Student: The target is a bacterial ATP-dependent helicase, possibly a single domain: MSEETAKPKKKYYDYISVGNRTKQVAYFVEQHDKPVHLELFLKENPTTKTALIVKSKKTADALGLYLKEKAINAIVIHGNHRASQIEEAKGKFSADNEGLLITTSKIYEFLELSDIKRIINYDLPLEPESYFKTLRAVDETGESISFVSIDDEKMLETIELMMKYEMPKEEIEAFTHTALPKIQKKKKKPRHKKKKQKPNPYVPVEDSLK

The starting minibinder is: SEKAMFLYNLLLKLKEKVKEKGPNDPRGISLIKMGEDFIAKYRRTGKLDEKEMLDIADQMIDYVFEDEDDDNQ

A model of the two together, with the target as the first chain:
Amino acid sequence: MSEETAKPKKKYYDYISVGNRTKQVAYFVEQHDKPVHLELFLKENPTTKTALIVKSKKTADALGLYLKEKAINAIVIHGNHRASQIEEAKGKFSADNEGLLITTSKIYEFLELSDIKRIINYDLPLEPESYFKTLRAVDETGESISFVSIDDEKMLETIELMMKYEMPKEEIEAFTHTALPKIQKKKKKPRHKKKKQKPNPYVPVEDSLK
Amino acid sequence: SEKAMFLYNLLLKLKEKVKEKGPNDPRGISLIKMGEDFIAKYRRTGKLDEKEMLDIADQMIDYVFEDEDDDNQ
């Protein structure tokens, strides 16, 4: 008997297959405009069972408060919550066919949700594999929405390359971009962990020419 | 039970996290042992101590998800 007939079994999560199965849309929106953009998106689209993924616990809490001020109810779960709170919130969300969950990427993976109709990547994840993992619970008729700032553009390109599919880009007509006079960026240079060399302002140039 | 499965899934994430931080982290190793001992006791007795389960789970959650806040200054 030859178990090694040449072809191994296919992978469960073929990235190209995701591009053909799940509706995926991207919106270009700067980070500071994302709360207003989300509010408009939720107003202009049907209410449905939605999981919204943010980059941090702090963002999750801030967004939850923002939406509450706008009379939009959301369940917020992240790692600062106690186990009983997480369990209760999961149960509430699971029973609500039109609920909105705000959570972080690793909590989402831990929750093992099902029957999600819409994913909103409020922030794209730090690892492209996390994007595809979030879609495992999405209904075959569901959708993945991504809000893409300048900081997210490289991850968007990576995701599109992996699935060999360019997401449609859309705009909300009622949304107005606001400009910042100064773009804050934090560019981290690679750190050299070696001990600093004592800088010698009088490096002998004649020696180096030898 | 669903509660035991909740803790078991946390234990799996905890093991993954300890691997990332380094297998020498004594806090992570201790939490893994606590979770494994709890599950073994549950399997042996069929009885779920919910208070103990939640206490262990809270410690695991703190460990596993502590670095999801990039503004944790």
């Amino acid at each position: 008997m030859s178990e090694e007939t040449a072809k191994p079994k296919k992978k469960y999560y073929d990235y190209i297959s995701v591009g053909n199965r799940t509706k995926q849309v991207a919106y270009f929106v700067e980070q500071h405009d994302k709360p207003v953009h989300l509010e408009l998106f939720l107003k202009e689209n049907p209410t449905t069972k939605t999981a919204l993924i943010v980059k941090s616990k702090k963002t999750a809490d801030a967004l939850g408060l923002y939406l509450k001020e706008k009379a939009i109810n959301a369940i917020v779960i992240h790692g600062n919550h106690r186990a009983s709170q997480i369990e209760e919130a999961k149960g509430k969300f699971s029973a609500d066919n039109e609920g909105l969950l705000i959570t972080t990427s690793k909590i989402y993976e831990f929750l093992e949700l099902s029957d999600i109709k819409r994913i909103i990547n409020y922030d794209l994840p730090l690892e492209p594999e996390s994007y595809f993992k979030t879609l495992r619970a999405v209904d075959e008729t569901g959708e993945s929405i991504s809000f893409v700032s300048i900081d997210d553009e490289k991850m968007l390109e990576t995701i599109e390359l992996m699935m060999k599919y360019e997401m449609p880009k859309e705009e909300i007509e009622a949304f107005t971009h606001t400009a910042l006079p100064k773009i804050q960026k934090k560019k981290k240079k690679p750190r050299h962990k070696k001990k600093k060399q004592k800088p010698n302002p009088y490096v002998p140039v004649e020696d180096s020419l030898k | 039970s669903e509660k035991a499965m909740f803790l078991y899934n946390l234990l799996l994430k905890l093991k993954e996290k300890v691997k990332e931080k380094g297998p020498n982290d004594p806090r992570g190793i201790s939490l893994i042992k606590m979770g494994e001992d709890f599950i073994a006791k549950y399997r042996r007795t069929g009885k779920l101590d919910e208070k103990e389960m939640l206490d262990i789970a809270d410690q695991m959650i703190d460990y596993v998800f502590e670095d999801e806040d990039d503004d944790n200054q």

Tutor: Every structure and binding outcome here is computed, not measured.

Student: Does K13F+K17R+D70E undermine what the starting design does well?

Tutor: No, it is predicted to build on it, and becomes our reference, the design to beat. In helix 1, K13 lies against target F110, while F13 also reaches target E109. A ring plausibly suits that aromatic neighbour, though no swap is isolated. R17 stays near the like-charged target K106, and loop residue 70 still grazes target S56.

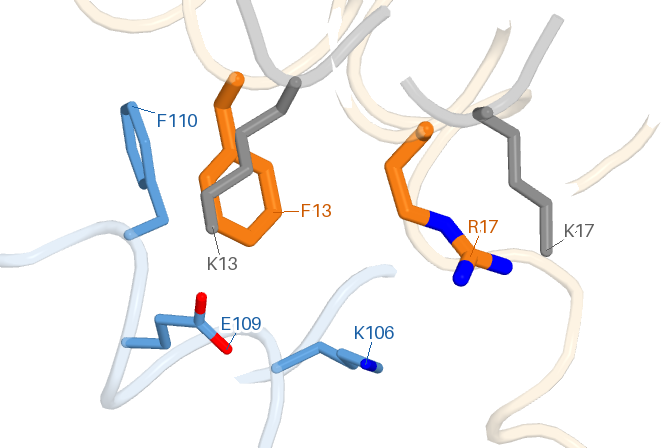
K13F and K17R, old side chains gray and new orange, with target K106, E109 and F110 in blue. In every panel, a dashed line is a polar contact in that particular model; the description keeps to bonds found in a majority of the models.

Student: True or false: E2Y+F65K+N72Q binds about as well as the reference.

Tutor: False; predicted binding is far worse, with no reliable pose. E2 and N72 only brush the target, but F65, in helix 3, nestles against target G79, K106, I107 and F110. A lysine there may be repelled by the target's lysines.

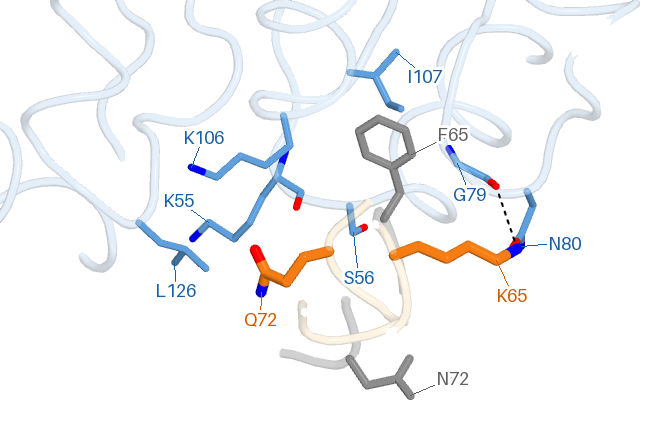
F65K and N72Q with nearby target residues, including G79, K106 and I107.

Student: Rank L7F against the reference.

Tutor: The variant is modelled as stronger and carries forward. Neither side chain at this helix 1 position keeps a target contact, so contacts don't explain the gain.

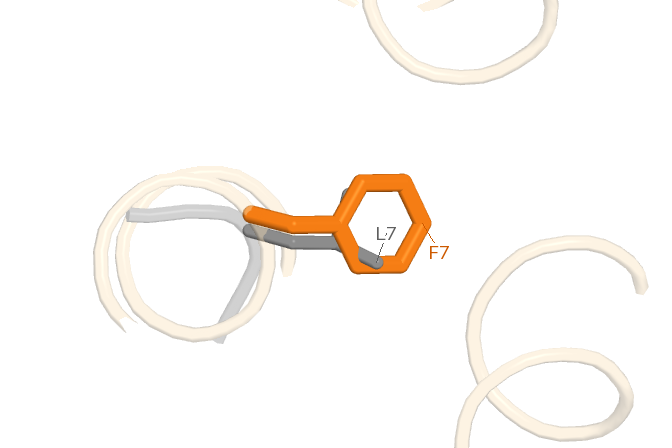
L7F, with no target residue close enough to draw.

Student: Does F13K+R17K+E70D make the binder stickier?

Tutor: No, the prediction is less sticky, so the first round's swaps stay. D70 gains a hydrogen bond to target K58, but position 13 loses target E109, and binder E68 loses hydrogen bonds to the backbone of target K57 and S105. Those losses may outweigh the gain.

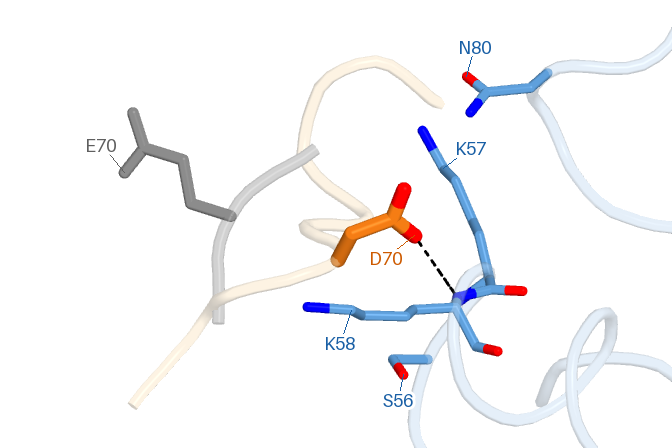
E70D, the old binder overlaid on the new pose, with target S56, K57, K58 and N80.

Student: How does N9K+L11Y+R43N alter the interaction?

Tutor: The computed interaction is enhanced, giving a new reference. In helix 1, N9 skims target F110, whereas K9 forms a salt bridge with target E112, despite target K90 nearby. That pairing may help, but so might Y11 or helix 2's N43, although neither position steadily touches the target.

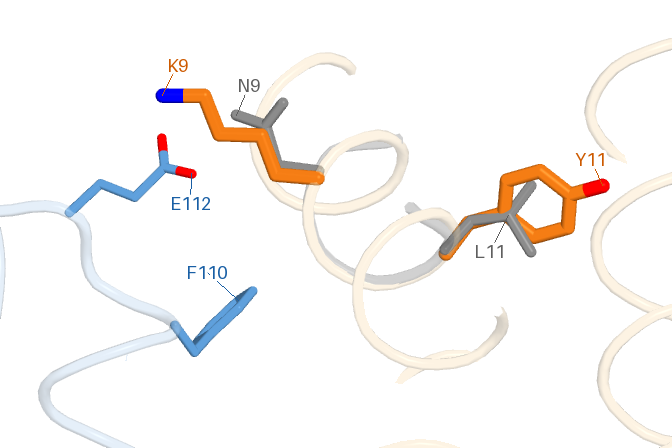
N9K and L11Y with target F110 and E112.

Student: Tell me what S30N does to affinity.

Tutor: Predicted affinity is about unchanged, and the reference keeps S30. Both are small polar residues without lasting target contact at this spot in helix 2.

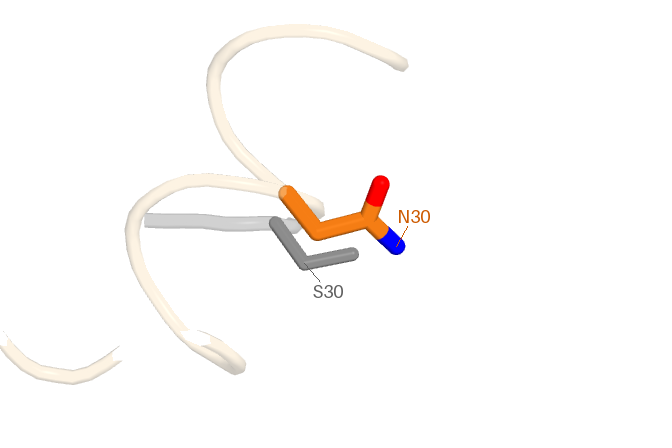
S30N, with no target residue near enough to show.

Student: Does F65L undermine what the reference does well?

Tutor: Yes, severely in the model, so F65 stays. Leucine still meets target G79, K106 and I107 but misses F110. The backbones of binder residues 65 and 68 also lose their hydrogen bonds to target K57. Being hydrophobic seems insufficient here.

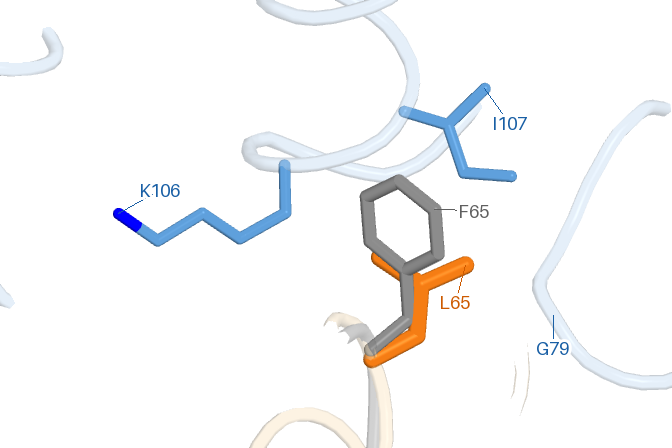
F65L, the old binder overlaid on the new pose, with target G79, K106 and I107.

Student: True or false: K9N+F65Y+E70D and the reference bind about equally.

Tutor: False; the variant is expected to bind far worse. Y65 hydrogen-bonds to the backbone of target K106 but, like leucine, loses target F110 and both backbone bonds to target K57. The other swaps remove salt bridges to target E112 and K58, so blame may be shared.

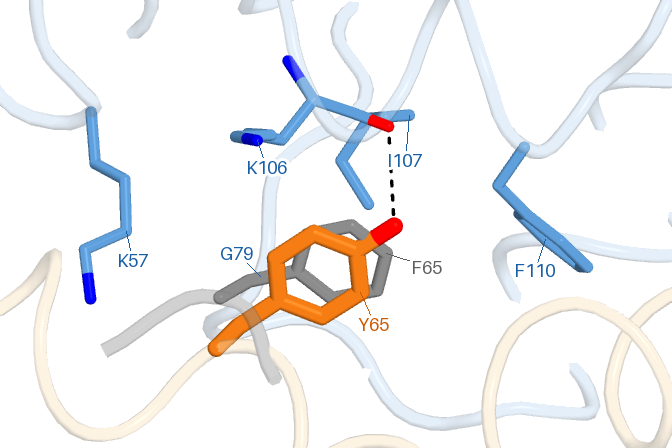
F65Y with target K57, G79, K106, I107 and F110.

Student: Which binds more strongly, E68M or the reference?

Tutor: The reference, by a wide predicted margin. The binder's loop residue E68 hydrogen-bonds to target T104 and the backbone of target K57, S105 and K106. Methionine merely leans on K106, probably because it lacks the carboxylate oxygens that anchor this loop.

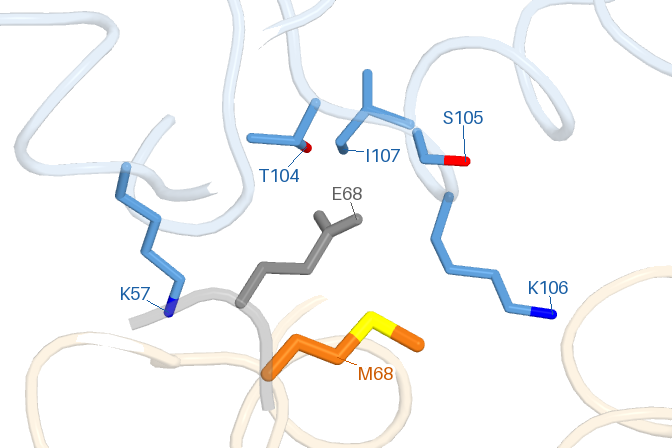
E68M with target K57, T104, S105, K106 and I107.

Student: Is the binder stickier with K9N+F13K+E70D?

Tutor: No, it is modelled as less sticky, and the reference stands. The salt bridges to target E112 and K58 disappear, and K13 touches target F110 without E109. Uncharged asparagine and shorter aspartate may explain the lost bridges, but each swap's cost is unknown.

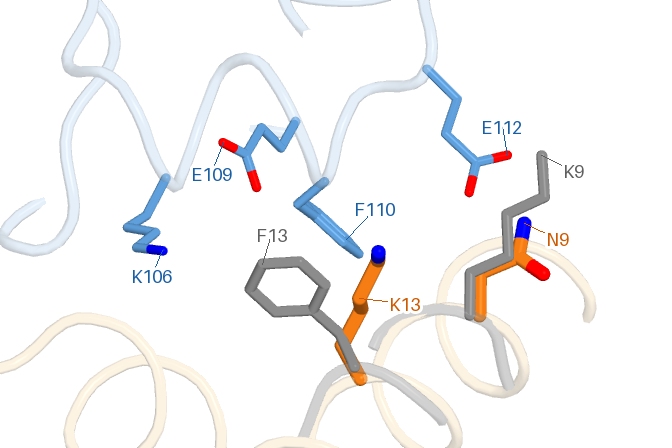
F13K and K9N with target K106, E109, F110 and E112.

Student: State how F6Y alters the interaction.

Tutor: The predicted interaction is greatly diminished, so F6 stays. From helix 1, it rests against target A83, I86, E87 and F110. Tyrosine gains a hydrogen bond to A83's backbone but loses I86, and binder K3 loses its salt bridge to target E87. The added hydroxyl probably fits this largely nonpolar patch poorly.

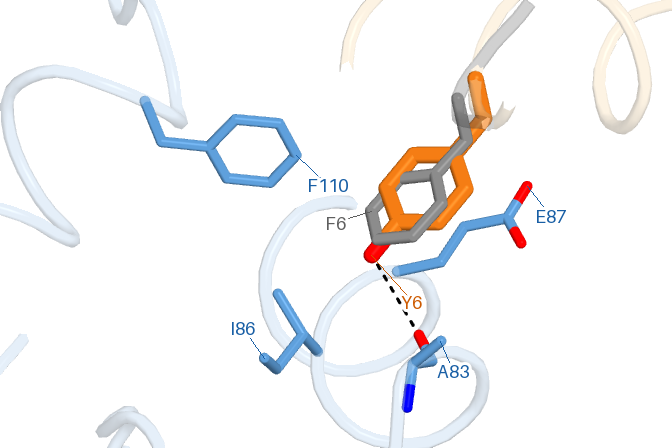
F6Y with target A83, I86, E87 and F110.

Student: What does K47T+V64T+F65T do to affinity?

Tutor: It raises computed affinity and becomes the reference. T65 gives up target K106 and F110, but keeps G79, I107 and its backbone bond to target K57, and adds a hydrogen bond to that lysine. Binder F13 now reaches target K106, and binder D71 engages target K55 and S56. Position 64 still grazes K106, while loop position 47 has no steady contact. Holding K57 may distinguish threonine from leucine and tyrosine, though the swaps aren't separated.

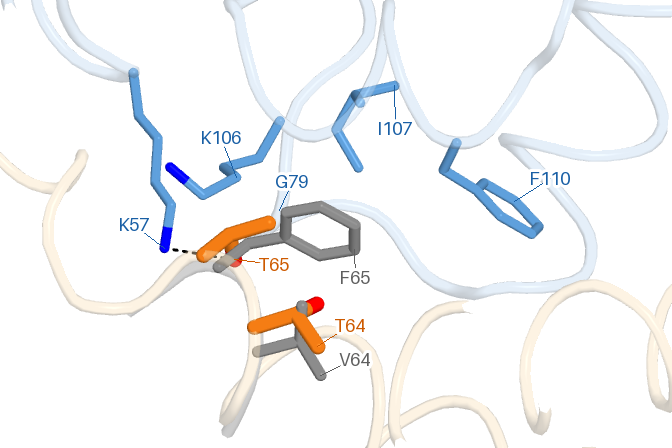
F65T and V64T with target K57, G79, K106, I107 and F110.

Student: Does E68R undermine this reference?

Tutor: Yes, predicted binding drops sharply, so E68 stays. Arginine keeps none of glutamate's contacts, and binder D69 loses its salt bridge to target K57. A long, positive side chain presumably suits neither the nearby lysines nor the site's hydrogen-bond donors.

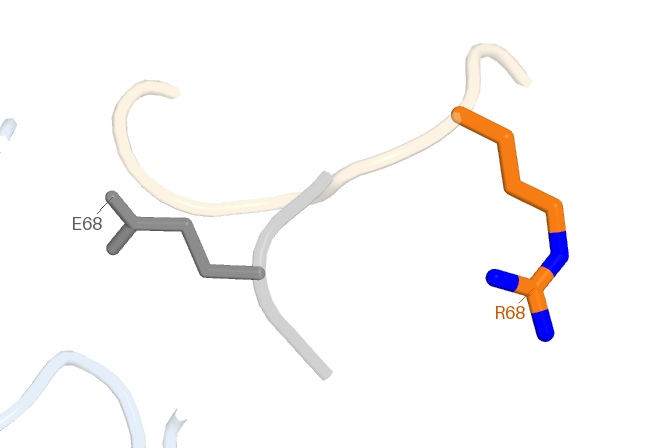
E68R, the old binder overlaid on the new pose, with no target residue close enough to draw.

Student: True or false: L10F binds about as well as the reference.

Tutor: False; its modelled binding is far worse. In helix 1, L10 sits against target F110. Phenylalanine also reaches target A83, but binder F13 and R17 lose their packing on target K106, and binder K3 loses its bridge to target E87. The extra bulk may shift the helix.

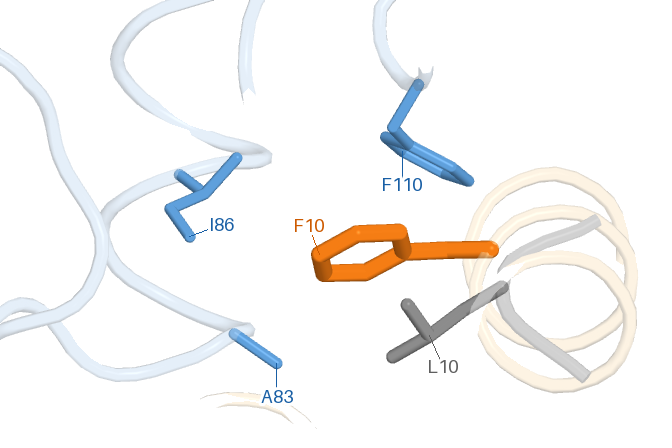
L10F with target A83, I86 and F110.

Student: Does F13M+I61Q+T64Q make the binder stickier?

Tutor: No, it is predicted to be far less sticky and is dropped. There is no trustworthy pose to inspect. In the reference, helix 3's I61 covers target G79, A83 and I86, a patch that polar glutamine may suit poorly. Losing F13's ring or lengthening residue 64 could also matter.

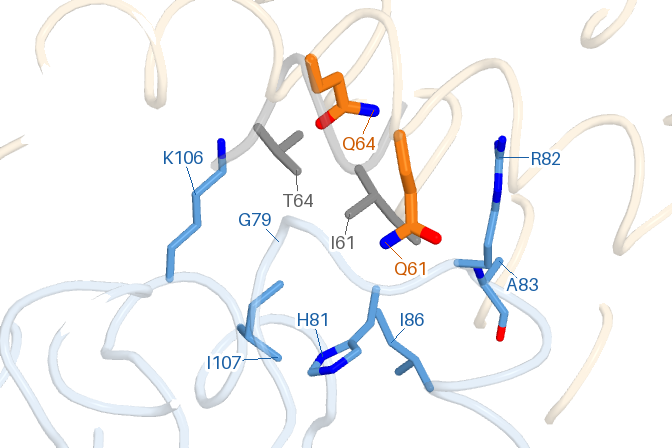
I61Q and T64Q with nearby target residues, including G79, A83, I86 and K106.

Student: And is it stickier with F6T+K9N+T65F?

Tutor: No, much less so in the prediction. Small T6 loses the ring's contacts with target A83, E87 and F110, while position 9 only brushes F110 either way. F65 regains target K106 and F110, yet reverses part of a favorable round. Removing F6 is a likely cause, though not isolated.

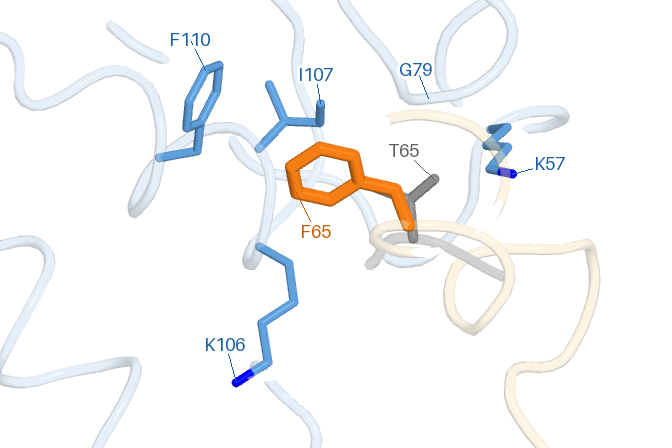
T65F with target K57, G79, K106, I107 and F110.

Student: Which design is best overall?

Tutor: The one carrying L7F+N9K+L11Y+K13F+K17R+R43N+K47T+V64T+F65T+D70E, which has a confidently modelled interface and is predicted to bind far better than the start: SEKAMFFYKLYLFLKERVKEKGPNDPRGISLIKMGEDFIAKYNRTGTLDEKEMLDIADQMIDYTTEDEDEDNQ

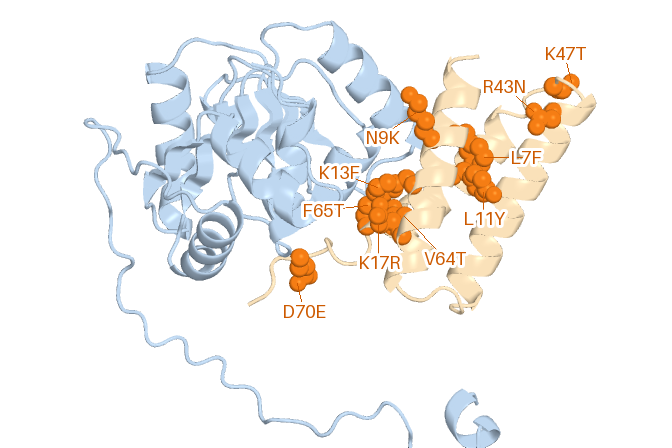
The final complex, target pale blue and binder pale orange, with side chains that differ from the start as orange spheres.

Student: What does this target want from a binder?

Tutor: The predictions favor a fitted nonpolar face, with binder F6, L10, F13 and I61 covering the patch around target A83, I86 and F110. Around it, binder K3 and R17 pair with target E87 and E109, and binder D58 hydrogen-bonds to the backbone of target A83.

They also favor an acidic loop after helix 3. Binder E68 bonds to target K57, T104, S105 and K106, while binder D67 and D69 pair with those lysines. Binder position 65 seems to need a residue that preserves the backbone bond to target K57, as threonine and phenylalanine do.

In the binder, the predictions argue against tyrosine at 6, phenylalanine at 10, leucine at 65, and methionine or arginine at 68. Combined swaps also cast doubt on threonine at 6, glutamine at 61, and lysine or tyrosine at 65.